# Side-chain changes in a minibinder against an NTP pyrophosphohydrolase

The target, an NTP pyrophosphohydrolase from Chloroflexota: MDINQNKKIIASGGVIYRKNNGGEIIICHRTKTNLYALPKGKSENGENLENTALREVLEETGLQCKIIKSIGTIEYLVPQEGKYLPKEVTFFLMEIIGGNLENHDHEFDTVQWIEIQYAKSILTFESESDIVSRIIESESIT

The starting 64-residue minibinder: MTELERKEQILFAAMRYMMRNLGIDLNTAEGRAEYMSGLKELAEALGMSEEEMNEALEEFFADR

Predicted starting complex, target first:
Amino acid sequence: MDINQNKKIIASGGVIYRKNNGGEIIICHRTKTNLYALPKGKSENGENLENTALREVLEETGLQCKIIKSIGTIEYLVPQEGKYLPKEVTFFLMEIIGGNLENHDHEFDTVQWIEIQYAKSILTFESESDIVSRIIESESIT
Amino acid sequence: MTELERKEQILFAAMRYMMRNLGIDLNTAEGRAEYMSGLKELAEALGMSEEEMNEALEEFFADR
Repeated sequence: MDINQNKKIIASGGVIYRKNNGGEIIICHRTKTNLYALPKGKSENGENLENTALREVLEETGLQCKIIKSIGTIEYLVPQEGKYLPKEVTFFLMEIIGGNLENHDHEFDTVQWIEIQYAKSILTFESESDIVSRIIESESIT
Repeated sequence: MTELERKEQILFAAMRYMMRNLGIDLNTAEGRAEYMSGLKELAEALGMSEEEMNEALEEFFADR
């Protein structure tokens, strides 16, 4: 199996957090694949990671957010045309400052607030569940 | 639902299970071999072509 070392996908996204009900975060769901995911997307035209994350979050969730801090970066390979490309995703902790969930784009079928312990348990990728675990620990959520 | 769509749903369920429960690390040769071996075996049992399997894989990972 071939890895293309000359290309790396750079992406960023957000854990959008609020204190309601002991802590809630935004989770995106695609029905066809039954995929539960954090909002994220690829960097564009020299865009820094923070601006990528805020733009993708706005597009995918309809929410305007501010960044509180970097949480961490995950890395994995994605299949493309019979090869694997390395992908690196940096996640930021975010708070909502505006917007409306009804304005999310077509990327996901539903975008909703989920209680954070349950959200951790339903995320499809273990690496994204680990990102959420870091927030649970750092915010002293039980 | 078409027959292909049903096969795709079975493959997606297997992929979710592997990504959540088996801790497969696609950054290692062992993890890649384990992942592909399992999916290829399942796709063959379902009668999927290699092209159908590859399209389903790309769709599963198409989360931006």

All structures and binding effects described here were computed, and none was measured.

The binder's first helix lay against target K32–N34 and K120–F125, and its second reached target M1, I3 and L77. The third presented two phenylalanines to target F125, while the tail formed salt bridges with target K40, E60, K87 and E107.

## R16F

Binder R16, in helix 1, hydrogen-bonded to the backbone of target T33 and lay against N34 and T124. Phenylalanine was disfavored by the calculation. No reliable pose emerged, though the ring's inability to donate that bond may have mattered.

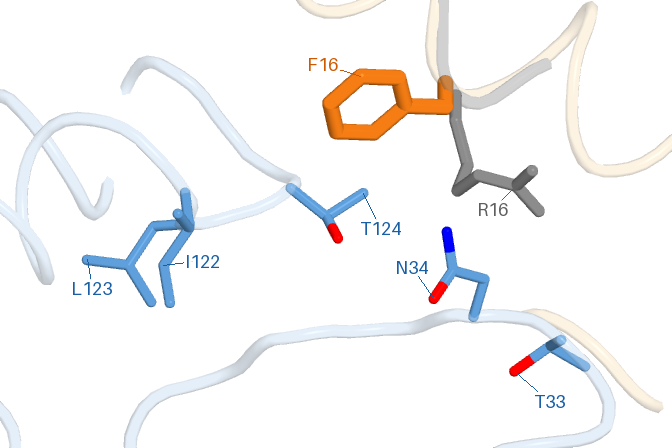
R16F near target T33, N34 and T124, with the old side chain gray, the new one orange and target residues blue. Only one of the repeated predictions is pictured each time, with dashes for its possible hydrogen bonds; the text counts only contacts that most of the models share.

## Y35F

In helix 2, binder Y35 only grazed target Y84. Removing its hydroxyl was predicted to stabilize the complex greatly, and the change was kept. F35 made no lasting target contact, but binder R16 gained packing against target L35, and binder N27 bonded to the backbone of target L77. The benefit was probably indirect.

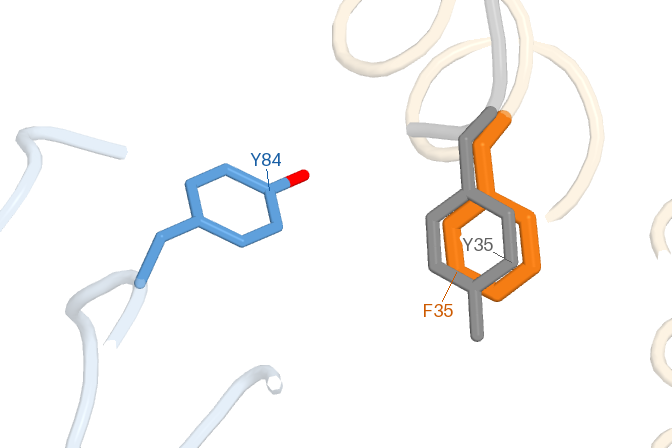
Y35F beside target Y84.

## R16Y and L26M

Binder R16 now touched target T33–L35 and T124, while loop residue L26 rested on target P79. Predicted binding was weaker with both replaced. Y16 packed against target Y36 and T124 and bonded to the I122 backbone, whereas M26 merely brushed target L77 and Y84. Losing either the T33 bond or the P79 contact could have been responsible.

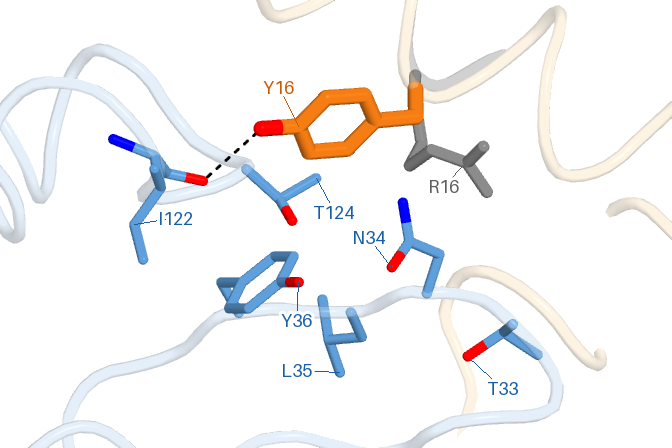
R16Y among target T33, Y36, I122 and T124.

## F12Y and D63N

Binder F12, in helix 1, leaned on target K32 and T33; tail residue D63 paired with target R30 but sat near acidic E107. This design was superior by the score and became the best design so far. Y12 kept the same packing, and N63 hydrogen-bonded to both R30 and E107. Relief of charge repulsion is plausible, although neither change was tested alone.

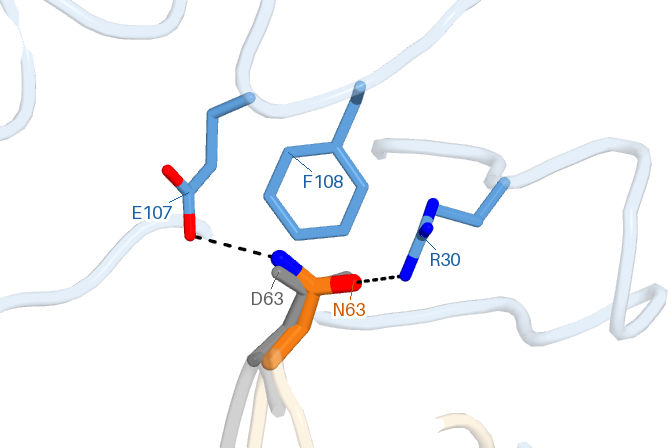
D63N with target R30, E107 and F108.

## R20G and L57V

Binder R20, in helix 1, bonded to target S129 and the K120 and L123 backbones; L57, in helix 3, touched target P79. The calculation was essentially indifferent to the pair, which was not kept. V57 retained P79, and G20 made a backbone bond to target T124, perhaps offsetting the lost arginine.

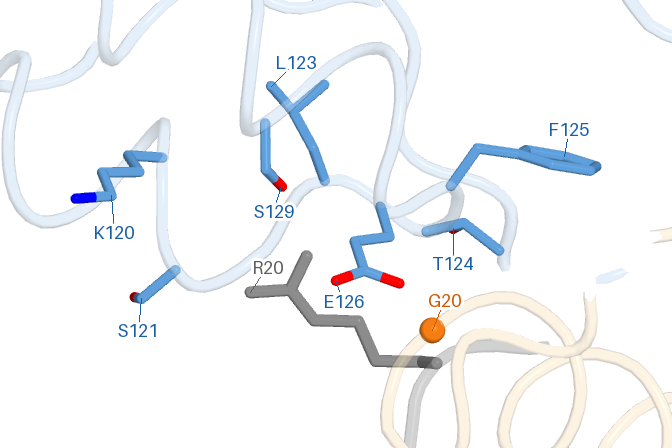
R20G near target K120, L123, T124 and S129.

## R32M and F60M

Binder R32, in helix 2, lay across target I3, L77 and Y84, and F60, in helix 3, against target L35 and F125. The two methionines were expected to hurt. M32 traded target I3 for M1, and M60 reached only target T33, suggesting that lost aromatic packing contributed.

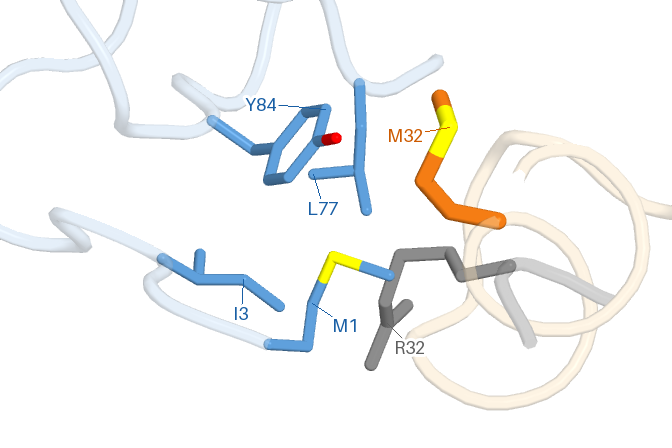
R32M with target M1, I3, L77 and Y84.

## L26I

Binder L26, resting on target P79, was changed to its isomer. Predicted binding became much weaker. I26 only skimmed target L77 and Y84, and neighboring binder N27 lost its bond to the target E75 backbone. Branching nearer the main chain may have kept the loop from seating.

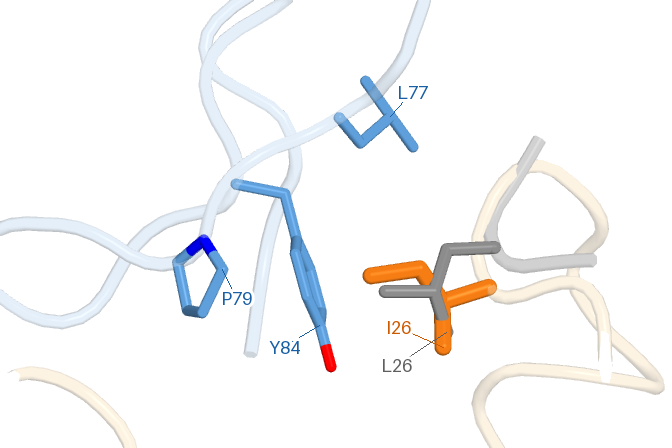
L26I near target L77, P79 and Y84.

## Y12S and F61M

Binder Y12 covered target K32 and T33, and F61, in helix 3, nestled against target V78, P79 and F125. The calculation strongly disfavored replacing them and gave no dependable pose. Removing two rings presumably cost packing, but their shares could not be separated.

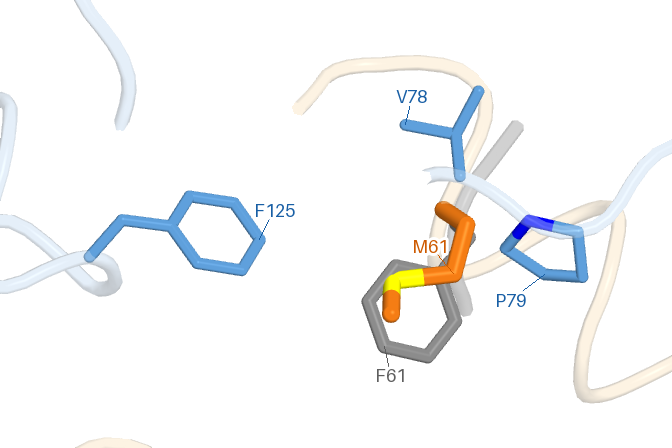
F61M with target V78, P79 and F125.

## E58D and A62K

Binder E58, in helix 3, touched target Q80 and bonded to the E81 backbone; A62, in the tail, scarcely reached target R30. Together the changes were expected to help, and both were carried forward. The shorter D58 kept the E81 bond, and K62 bonded to R30 through its own backbone. That hints at a better-placed tail rather than a need for lysine's charge.

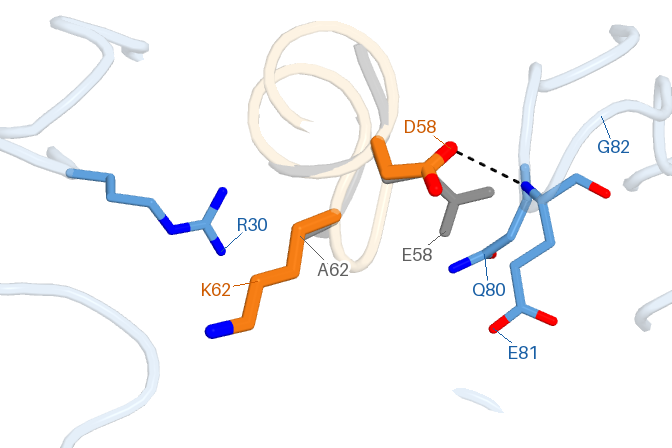
E58D and A62K near target R30, Q80 and E81.

## L57Y and R64Q

Binder L57 contacted target M1 and P79. Terminal R64 packed against target Y76, V78 and F125, and its polar partners included S127 and E128. The replacements were predicted to destabilize the complex severely. Y57 kept P79 and bonded to target Y84, but Q64 retained only F125 packing and backbone bonds to target Y76 and K87. Losing the E128 salt bridge probably contributed.

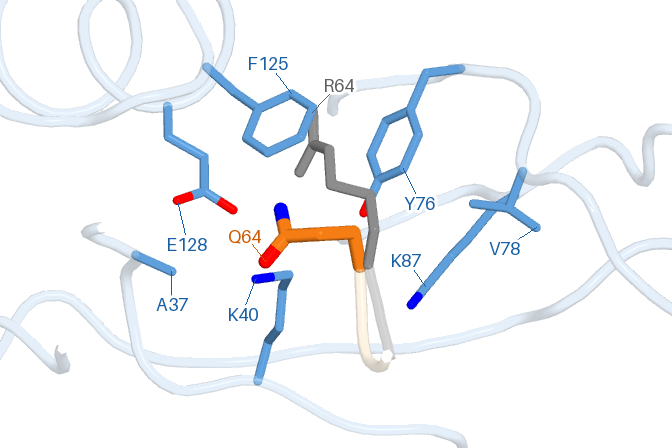
R64Q among target Y76, K87, F125 and E128.

## F61Y and R64Y

Tyrosines replaced binder F61, on target V78, P79 and F125, and binder R64, the partner of target E128. The design was inferior by the score. Y61 preserved its packing, and Y64 still reached target Y76, F125, S127 and E128, but without a salt bridge. The missing charge, or a hydroxyl in a nonpolar patch at 61, could explain the loss.

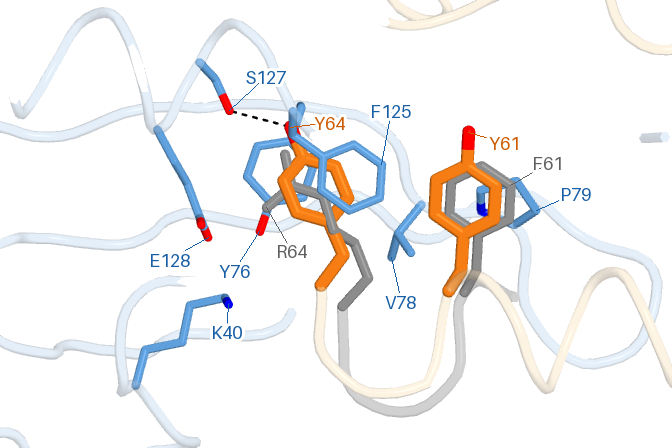
R64Y and F61Y with target Y76, P79, F125 and E128.

## F61K and N63F

Binder F61 occupied that same nonpolar patch, while N63 hydrogen-bonded to target E107. With lysine and phenylalanine in their places, predicted binding was far weaker. The pose was too uncertain to read, but each change appeared chemically mismatched to its surroundings.

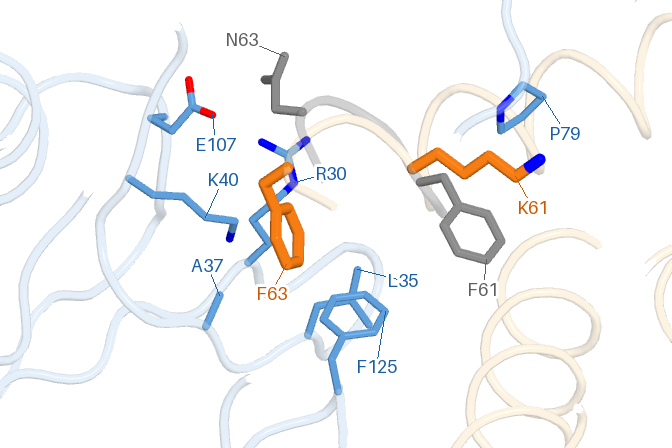
N63F and F61K near target K40, P79, E107 and F125.

## L26E and N63G

Binder L26 sat on target P79, and N63 against target E107. These changes were disfavored. E26 made only glancing contact with target Y76, and G63 kept just its backbone bond to target K40. Either lost side-chain contact might account for the result.

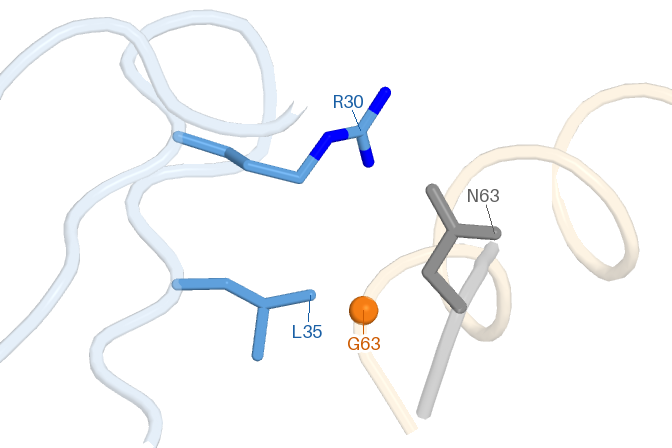
N63G near target R30 and L35, with the old binder laid onto the new pose.

## L26G and M36R

Binder L26 and helix 2 residue M36 made nonpolar contacts with target P79 and M1, respectively. Replacing them was expected to hurt considerably. G26 hardly touched target F125, R36 found no stable partner, and binder N27 lost its bonds to the target E75 and L77 backbones. A more flexible loop may have slipped off that strand.

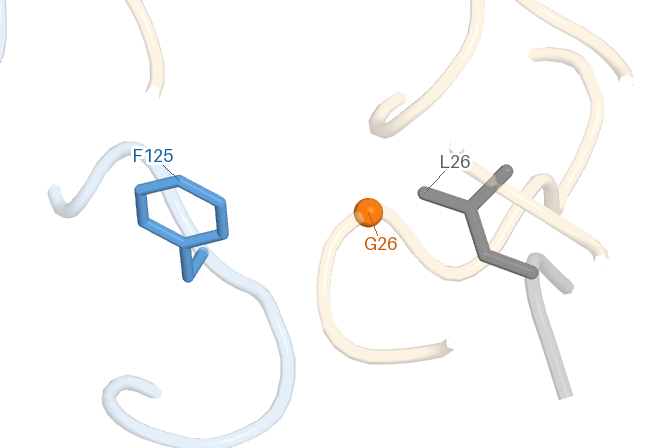
L26G near target F125, with the old binder superposed on the new pose.

## N63S

Binder N63 bonded to target E107 and, through its backbone, to target K40. Serine left predicted binding about the same, so asparagine stayed. S63 kept both bonds and touched target F108, suggesting that a smaller neutral donor sufficed.

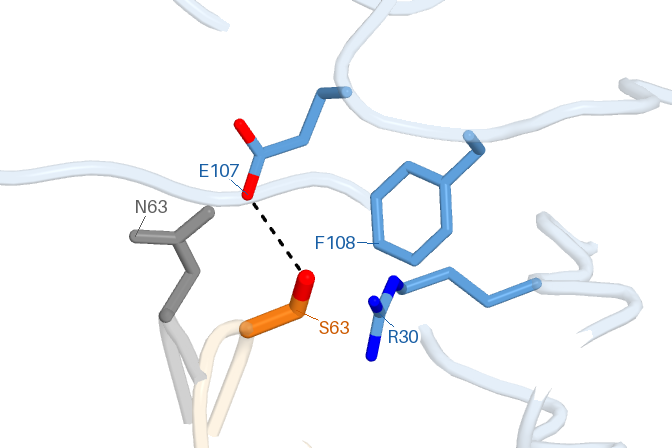
N63S with target R30, E107 and F108.

## L26Q and R64S

Binder L26 met target P79, while R64 spanned target Y76, F125 and E128. This design was markedly inferior by the score. Q26 barely reached P79, and S64 kept only F125 packing and backbone bonds to target Y76 and K87. Both anchors were probably loosened.

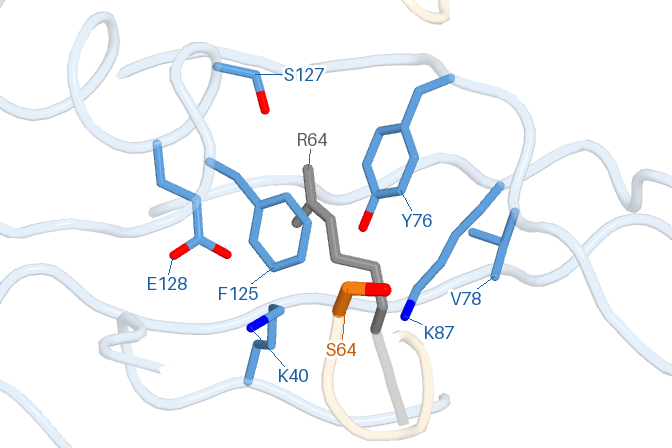
R64S among target Y76, K87, F125 and E128.

## R32K

Binder R32, lying against target L77 and Y84, became lysine. The change was predicted to destabilize the complex sharply. Lysine kept both contacts, and only binder R64's packing against target V78 disappeared, so the contacts do not explain so large an effect.

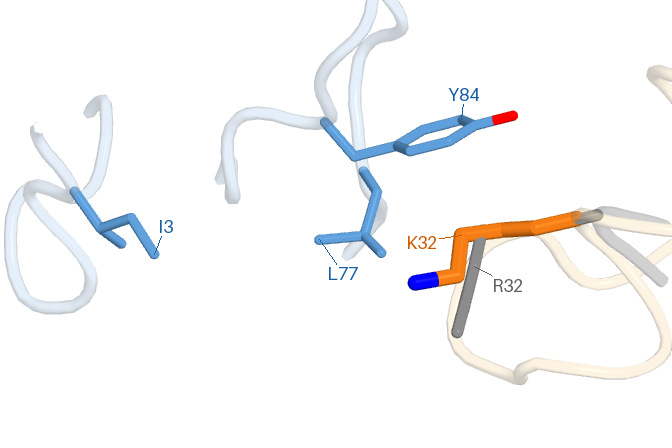
Binder R32K near target I3, L77 and Y84.

## R20N and R32I

Binder R20 bonded to target S129 and the K120 backbone, and R32 covered target L77 and Y84. The pair was heavily disfavored. N20 bonded instead to the target T124 backbone, and I32 exchanged Y84 for target M1. Binder L26, N27 and D58 also lost contacts, suggesting a wider shift of the interface.

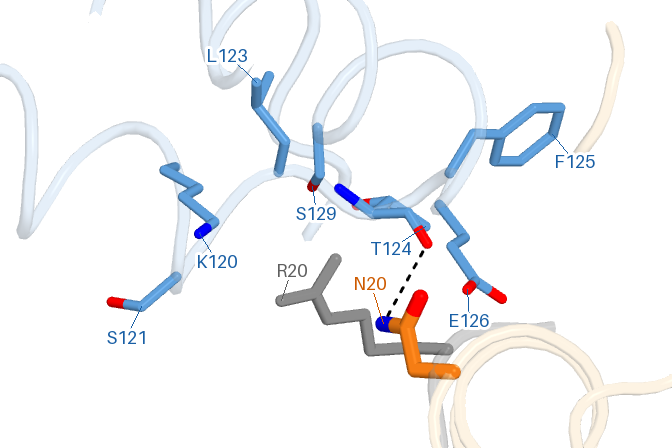
R20N near target K120, T124 and S129.

## The final design and what the target wants

The best design overall carried F12Y, Y35F, E58D, A62K and D63N, and its predicted binding was far stronger than that of the start.

Its sequence: MTELERKEQILYAAMRYMMRNLGIDLNTAEGRAEFMSGLKELAEALGMSEEEMNEALDEFFKNR

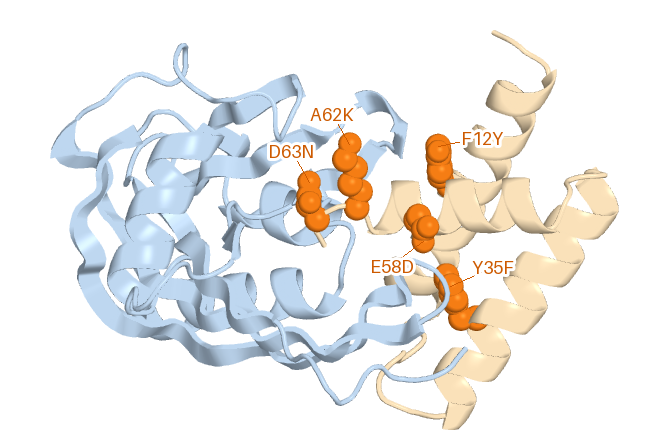
The final complex, with the target pale blue, the binder pale orange and side chains that differ from the start as orange spheres.

The predictions favor a nonpolar center, with binder L26, L57 and F61 around target P79, and binder M19, F60 and F61 on target F125. Leucine seems especially suited to position 26, beside the bonds from binder N27 to the target strand, since even isoleucine fared much worse. At binder position 35, phenylalanine was preferred to tyrosine despite making no steady contact.

Around that center, the predictions favor binder arginines at 16, for the target T33 backbone; at 32, against target L77 and Y84; and at 64, for target E128, although 64 was only changed alongside other positions. Binder position 63 suits a small neutral hydrogen-bond donor, asparagine or serine, facing target E107.

They argue against stripping the rings from binder positions 12, 60 and 61, placing charges on nonpolar contacts, or setting an acid beside target E107, all inferences from paired changes. They also caution against treating lysine as a substitute for binder R32.